# Side-chain requirements of a minibinder against an FG-GAP repeat protein

The surface that the minibinder covers on the FG-GAP repeat-containing protein of Profundicola chukchiensis is built mainly from β-strands, bordered by loops and a helix. The 75-residue binder pairs its second strand with one of these strands and lays its helix across others. All structures and binding outcomes described here come from computation, and none has been measured.

Target sequence: MILRFFLLTLFIFGINNLSAQTSLEAQNRILKQFNHLIPTSASFASWTMYEGDINGDKKKDYIFSYILSNKHNRSSHAGSGVILVTKGKSNKFSLLGHIPSSNKNIYAFNAFSKNILHLSEYDAASNYQKVKRQLKYQLKGGKFVRL

Starting binder sequence: MSEEEYELRLEDLSPSTPGGRIRLYIKFKDDSVTMSSSVLPGPPIVSIILHSVRAHYEINGEKSKIDSVRIEVED

Computed backbone of the complex, before any changes:
């Protein structure tokens, strides 16, 4: 009994450590592979990644919500967006969809459920204290179509 | 410190270098997904992440309730 409990504890710790290390590696690969999607004057400042079988295709998918800064001013807000990717061939990711912000508002991922992407748009005028609107997109033919 | 309560908020965390980051790792109770983030110090971004995690739970239900949170300060 004690040995079985100890082995279960070690297994749980091992899985958690590998998941965190694997998640960081995925973040770094996505940042590198998709850097061309952002303006050359900007860089990724902050991001959130949801990972798992998000769209029910039994593949590991990633939703990457990002916030940009100007390369010369790390405190600036130069844009925001959402990228949905899946594992592709040869250790690369396939882009399933991309929603860049066209203004200084911030898009934040809430959920992907029943083939609907749910986002909140945070208003710059409220210093991002208020949600300006809820957004819904459907993934169709490799593109997000606003509902 | 006397018997006074000490409260630590996420926005009070500070890396020891100007280029440092706050990393969050969130596991959900019975969700097929996990969340991880990397944040430069700044109040509105952490608040947005926490609101997004709440919205995730509100849309998906009990399976997406937070099971654990790990926070790392990376210098």
């Amino acid at each position: 009994m004690i040995l079985r409990f100890f082995l279960l504890t070690l297994f749980i710790f091992g899985i958690n450590n590998l998941s965190a290390q694997t998640s960081l590696e995925a973040q770094n690969r996505i940042l590198k592979q998709f850097n061309h999607l952002i303006p050359t004057s900007a860089s990724f400042a902050s991001w959130t990644m949801y990972e798992g079988d998000i769209n029910g295709d039994k593949k590991k998918d990633y939703i990457f919500s990002y916030i940009l800064s100007n390369k010369h001013n790390r405190s600036s807000h130069a844009g925001s967006g959402v990228i949905l990717v899946t594992k592709g061939k040869s250790n690369k990711f396939s882009l399933l969809g991309h929603i860049p912000s066209s203004n200084k508002n911030i898009y934040a991922f809430n959920a992907f459920s029943k083939n609907i992407l749910h986002l909140s748009e945070y208003d710059a005028a409220s210093n991002y204290q208020k949600v300006k609107r809820q957004l819904k997109y459907q993934l169709k033919g490799g593109k997000f179509v606003r509902l | 410190m006397s018997e006074e309560e000490y409260e630590l908020r996420l926005e009070d965390l500070s890396p020891s270098t100007p280029g440092g980051r706050i990393r969050l790792y969130i596991k959900f109770k019975d969700d097929s997904v996990t969340m991880s983030s990397s944040v430069l110090p700044g109040p509105p971004i952490v608040s947005i992440i926490l609101h997004s995690v709440r919205a995730h739970y509100e849309i998906n239900g009990e399976k997406s309730k937070i099971d654990s949170v790990r926070i790392e300060v990376e210098d």

Initially, binder residues T34, S36 and S38 form backbone hydrogen bonds with target E51, M49 and W47, respectively. The binder helix runs from I48, against target Y122, to I59, against target A111 and H118. Each new design is made from the best design so far and compared with it.

## The paired strand and the middle of the helix

The design T34->F/A55->K is predicted to bind more tightly than the starting binder. The pose shifts: binder V33 takes over the backbone bond from position 34 to target E51, while F34 settles against target T48, Y50 and F109. Binder M35 leaves target T48 and Y50 for S23, and binder S36 loses its hydrogen bond to target Q27. On the helix, K55 touches target N110 as alanine did. A phenyl ring plausibly suits the aromatic patch it reaches, although neither substitution is tested alone. Both are carried forward.

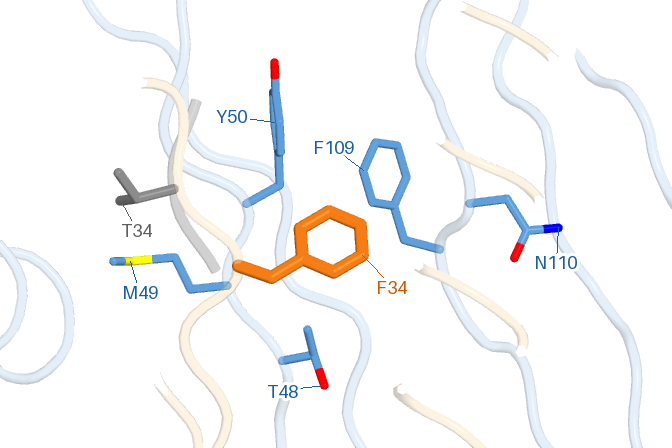
T34->F near target T48, Y50 and F109, with the old binder laid onto the new pose, the old side chain in gray, the new one in orange and target residues in blue. Dashes in these pictures mark polar contacts in a single prediction; the description keeps to bonds found in a majority of the models.

With H51->Q/S52->Q, the modelled interaction gets weaker. Binder position 51 exchanges contact with target V131 for packing and a hydrogen bond with Y122. Binder S52 bonds to target N110 and the backbone of F109; glutamine keeps only the latter bond and reaches on to target T48 and A108. Binder Y25 also gains a bond to target S19. The added contacts bring no net benefit, perhaps because the longer side chain fits poorly where serine sat.

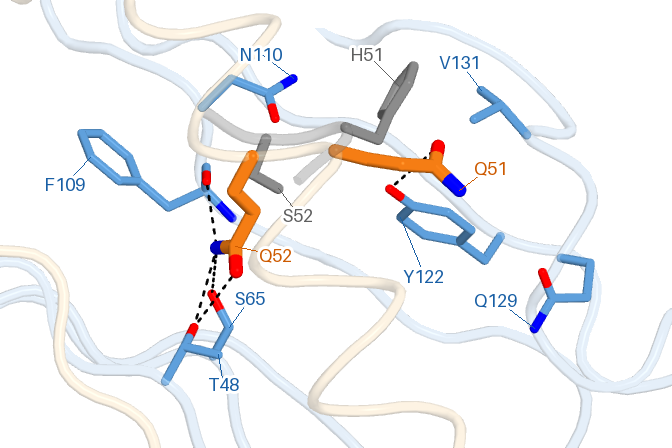
H51->Q and S52->Q among target T48, F109, N110, Y122 and V131.

S52->T/K55->S is predicted to destabilize the complex greatly. Threonine keeps the backbone bond to target F109 and rests against that residue, but loses the bond to N110, which binder S55 still touches. On the strand, binder F34, M35 and S36 lose packing against target Y50, M49 and T48, respectively. Threonine's extra methyl group may crowd the helix against the target, though removing the lysine could also matter.

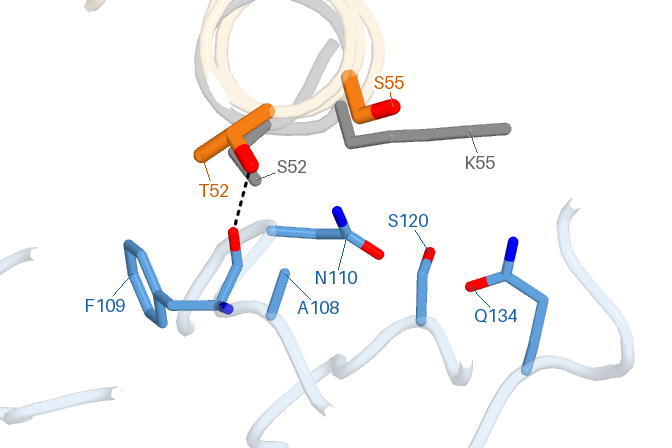
S52->T and K55->S beside target A108, F109 and N110.

The design S36->D/S52->D is predicted to bind far more weakly. In the best design so far, binder S36 hydrogen-bonds to target T48 and the backbone of W47, whereas aspartate only leans on T48. Binder D52 gives up target F109 and N110 for a bond to Y122. The pose moves, and binder V39 unpairs from target A45. A likely reason is that aspartate cannot donate hydrogen bonds as serine does, and its charge is costly to bury.

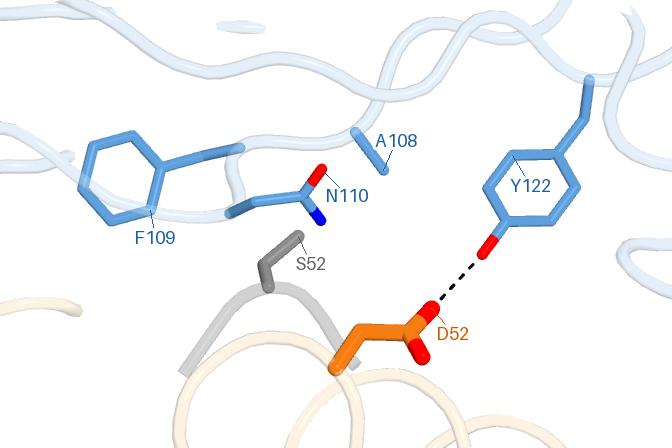
S52->D with target A108, F109, N110 and Y122.

R23->L/S36->I is predicted to be damaging. Binder R23, on the first strand, only grazes target Q27, and leucine finds no lasting contact. At binder position 36, isoleucine stays against target T48 but has no hydroxyl to maintain the serine's hydrogen bonds. That loss is the more apparent explanation, although the two effects are not separated.

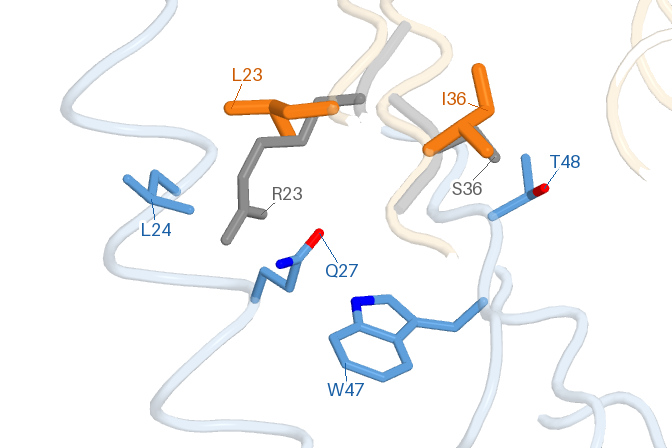
R23->L and S36->I near target L24, Q27, W47 and T48.

For P18->Y/S36->I, the modelled interaction also gets weaker. Binder position 18 lies in a loop and has no stable contact as either residue. Binder I36 again lacks the bonds to target W47 and T48, while binder R23 gains contact with target L24. Two unfavorable designs sharing this isoleucine suggest that the site prefers serine.

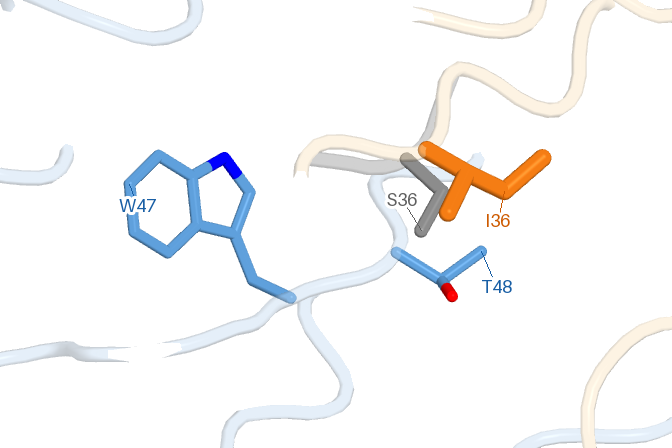
S36->I against target W47 and T48.

## Along the helix and the flanks of the strand

P18->Y/I59->K is predicted to be severely damaging. The loop tyrosine again has no steady partner. Lysine contacts target A111 and H118 just as binder I59 does, and binder F34 loses contact with target T48. These modest changes hardly explain so large an effect; one possibility is the cost of placing a charge where a hydrophobic side chain was sheltered.

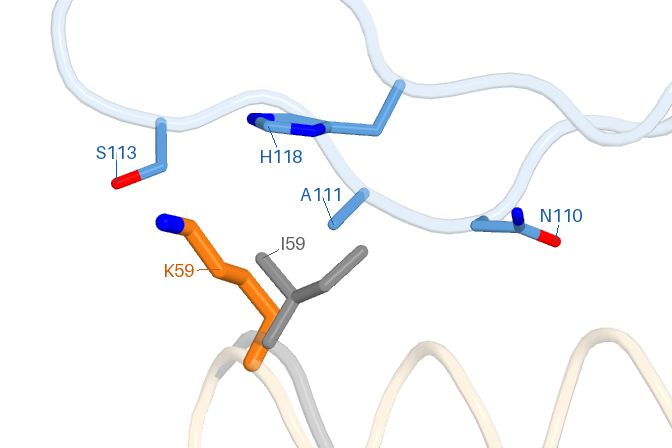
I59->K near target A111, S113 and H118.

With S38->A/S52->Y, predicted binding is much weaker. Beforehand, binder S38 only brushes target A45 and S46, while binder S52 bonds to target F109 and N110. No reliable arrangement of the new complex emerges, so its contacts cannot be described. Tyrosine may simply be too large for the space that serine occupies, but a contribution from the alanine cannot be excluded.

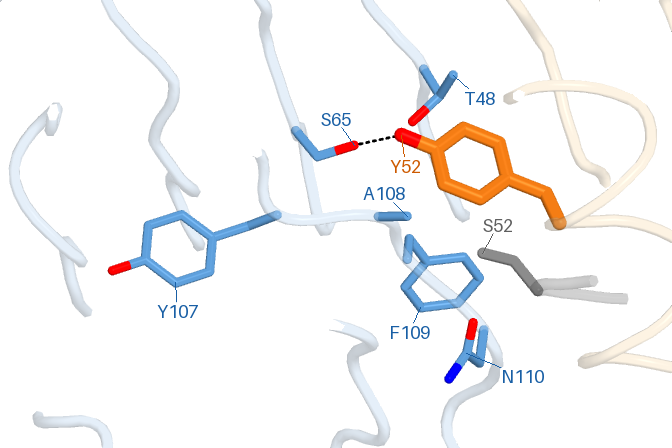
S52->Y with target T48, A108, F109 and N110.

M35->D/I59->G is predicted to destabilize the complex substantially. Binder M35 lies against target S23, L24 and M49; aspartate retains the backbone bond to M49 but packs against target W47 instead. Glycine leaves target A111 and H118 without their partner. The pose shifts, binder S52 loses its hydrogen bonds, and binder F34 parts from target Y50. Removing hydrophobic side chains from both strand and helix probably loosens the fit, and glycine may weaken the helix itself.

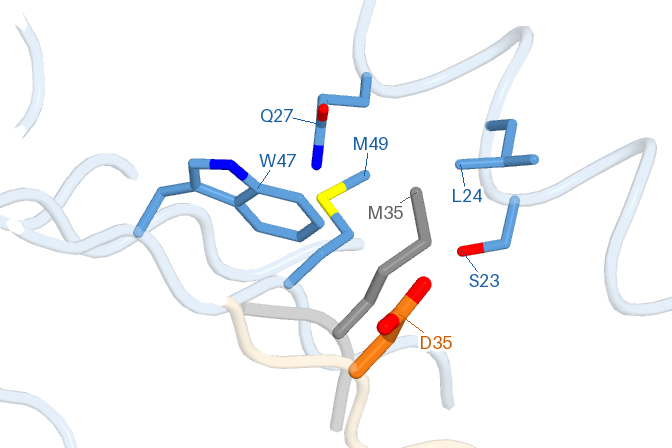
M35->D among target S23, L24, W47 and M49.

The single substitution P44->M is predicted to be damaging. Either residue, in the loop just before the binder helix, contacts target Y128. With methionine, however, the pose changes: binder R23 reaches target L24, but binder M35 loses packing on target M49 and binder V39 loses its backbone bond to target A45. Proline's rigidity may help hold strand and helix in a compatible arrangement.

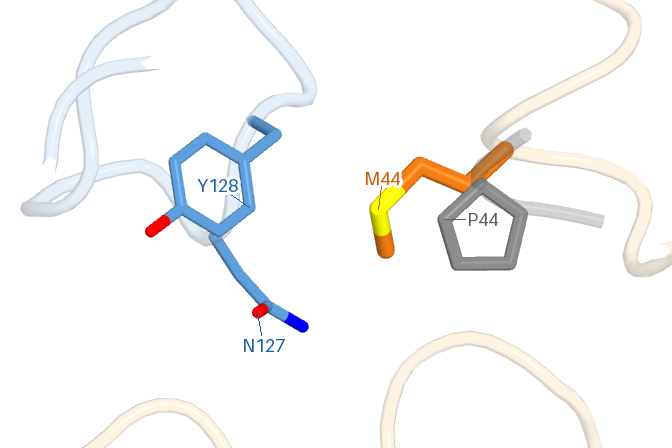
P44->M beside target N127 and Y128.

The design R21->D/F34->L is predicted to bind more weakly. Binder R21 lies against target W47 and bonds to the backbone of A45, and the short aspartate does neither. Leucine retains the phenylalanine's partners, target T48, Y50 and F109. In the shifted pose, binder Y25 gains a bond to target S19, but binder S52 loses its bond to target N110 and binder M35 its packing on target M49. Either the missing arginine or the smaller, nonaromatic side chain at position 34 could be responsible.

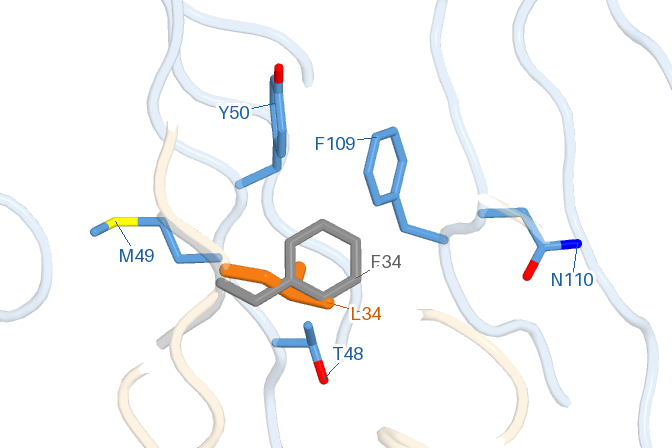
F34->L against target T48, Y50 and F109.

## The helix face and the interface margins

I49->L is predicted to be advantageous, and this design becomes the best design so far. Both isomers, early in the binder helix, make only glancing contact with target T48. Elsewhere, binder P43 gains contact with target S46, and binder S36 loses its bond to the backbone of target W47. The contacts do not clearly explain the gain; leucine's greater preference for helices may contribute.

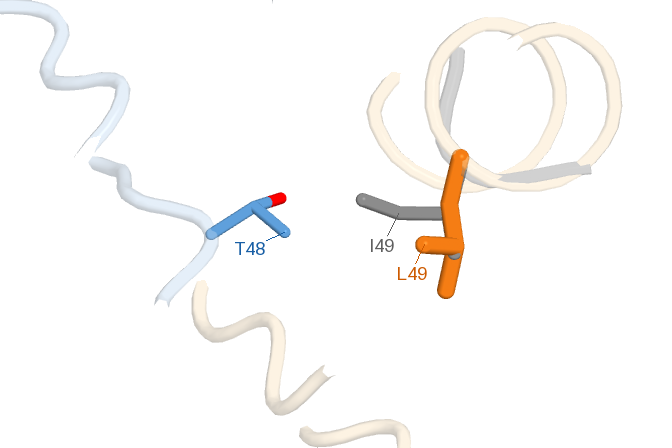
I49->L near target T48.

With S52->Q alone, the modelled interaction gets weaker. Glutamine again keeps the bond to the target F109 backbone, loses that to N110, bonds to T48 and packs against T48 and A108. Binder I48 gains contact with target Y128, but binder S32 loses its bond to target Y50, and binder S36 and P43 lose packing. Here the penalty belongs to position 52, supporting the inference that a compact side chain bonding to target N110 fits best.

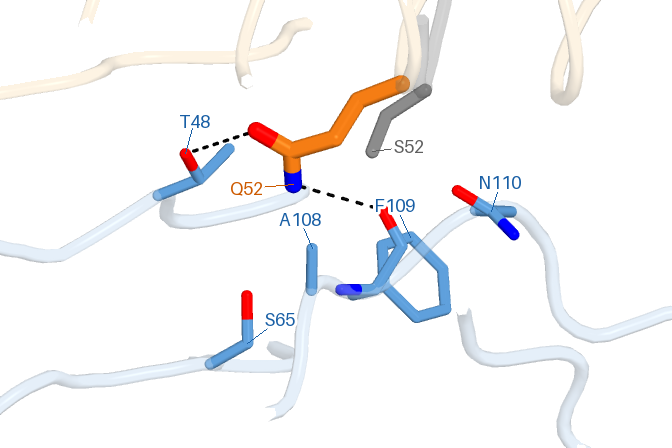
S52->Q among target T48, A108, F109 and N110.

I48->L is predicted to be tolerated, with essentially no change in binding. Both residues rest on target Y122 from the binder helix, which suggests that the ring accepts either shape of aliphatic side chain. With no advantage to leucine, isoleucine is retained.

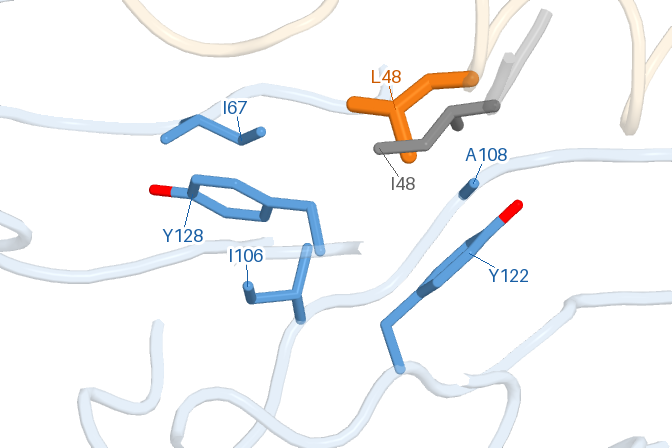
I48->L near target I106, Y122 and Y128.

M35->F/I48->T is predicted to destabilize the complex. Binder F35 keeps the methionine's contacts and adds packing against target Q27 and M49, while binder T48 still meets target Y122. Farther along the strand, binder S38 loses packing on target S46, and binder V39 separates from target A45. The bulky ring may disturb the strand pairing, or the smaller, more polar threonine may suit the tyrosine less well.

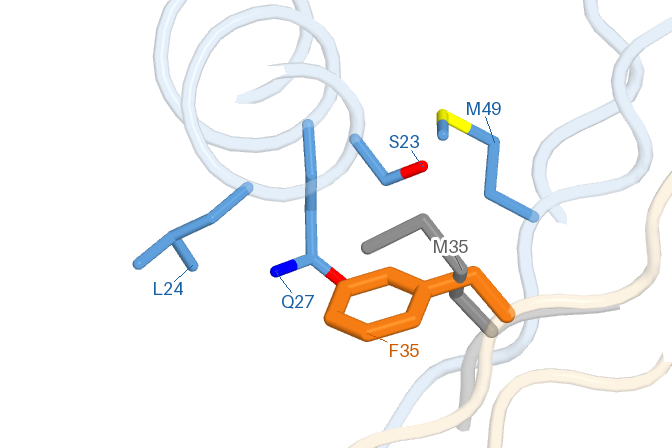
M35->F beside target S23, L24, Q27 and M49.

The design L40->P/N60->V is predicted to bind more weakly. Binder position 40 has no persistent contact before or after, and position 60 only skims target A111 and, as asparagine, S113. Binder P43 and H51 gain interactions with target I106 and Y122, but the strand loses links from binder S32, S38 and V39 to target Y50, S46 and A45, respectively. Proline, which lacks a backbone NH and fits strands poorly, may distort the neighboring pairing.

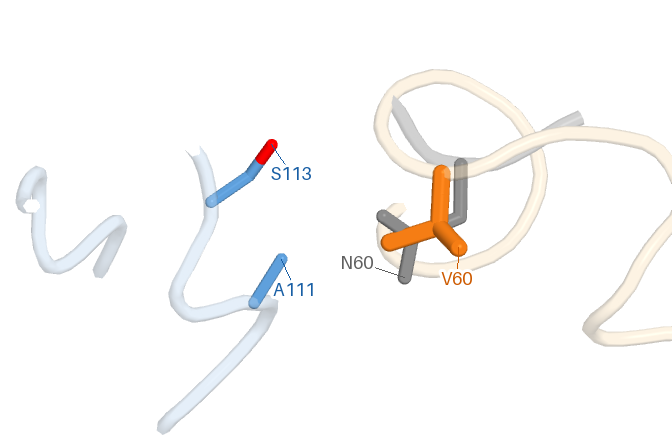
N60->V near target A111 and S113.

For L49->I/H56->R, the modelled interaction gets far weaker. Restoring isoleucine, still marginal to target T48, reverses the earlier contact changes at binder S36 and P43. Binder H56 lies against target Y50 and bonds to the backbone of N110; arginine stays against Y50 and bonds to it instead. Binder V39 also loses packing on target A45. The reversion presumably costs something, but the size of the loss suggests that the histidine's bridge between two target segments matters too.

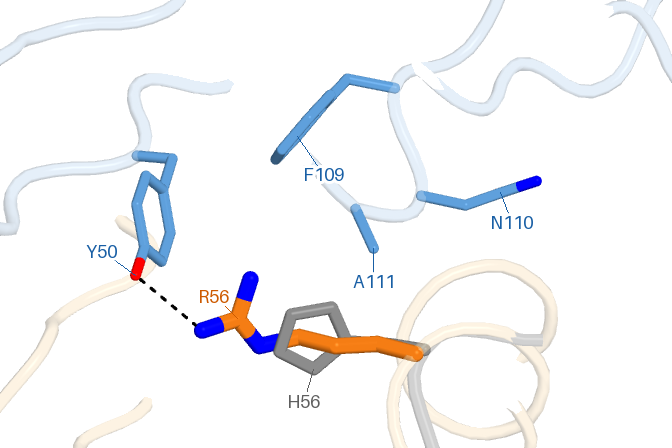
H56->R with target Y50, F109, N110 and A111.

## The interface as a whole

The best design overall is T34->F/I49->L/A55->K. It is predicted to bind far more tightly than the starting binder, and its interface is modelled with confidence.

Final binder sequence: MSEEEYELRLEDLSPSTPGGRIRLYIKFKDDSVFMSSSVLPGPPIVSILLHSVRKHYEINGEKSKIDSVRIEVED

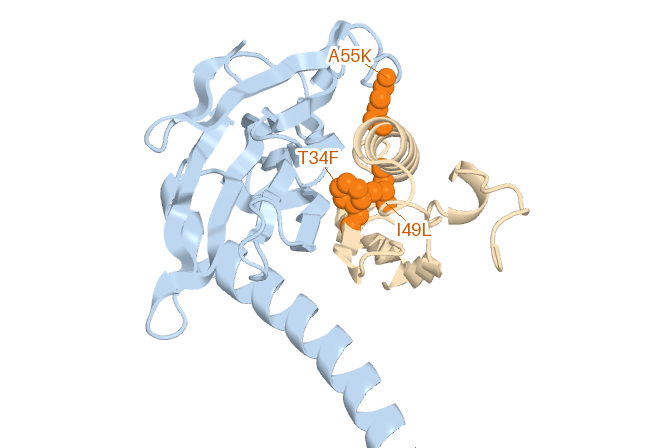
The final complex, with the target in pale blue, the binder in pale orange and the side chains that differ from the start as orange spheres.

The predictions favor a binder strand whose V33, M35, S37 and V39 pair through the backbone with target E51, M49, W47 and A45. On that strand, they favor an aromatic residue at 34 for the target's Y50 and F109 patch, a flexible hydrophobic residue at 35 and a small hydroxyl at 36 for target T48. Binder R21 covers target W47, and proline is preferred to methionine at binder position 44.

On the binder helix, the clearest predicted preference is for serine at 52, bonding to target F109 and N110. Leucine is favored at 49, and either isoleucine or leucine serves at 48. Lysine at 55, histidine at 56 and a hydrophobic residue at 59 are worth keeping, although these preferences, like those on the strands, rest on paired substitutions. The predictions argue against larger residues at 52, aspartate at 21, 35 or 36, isoleucine at 36, lysine or glycine at 59, and proline in the pairing strand.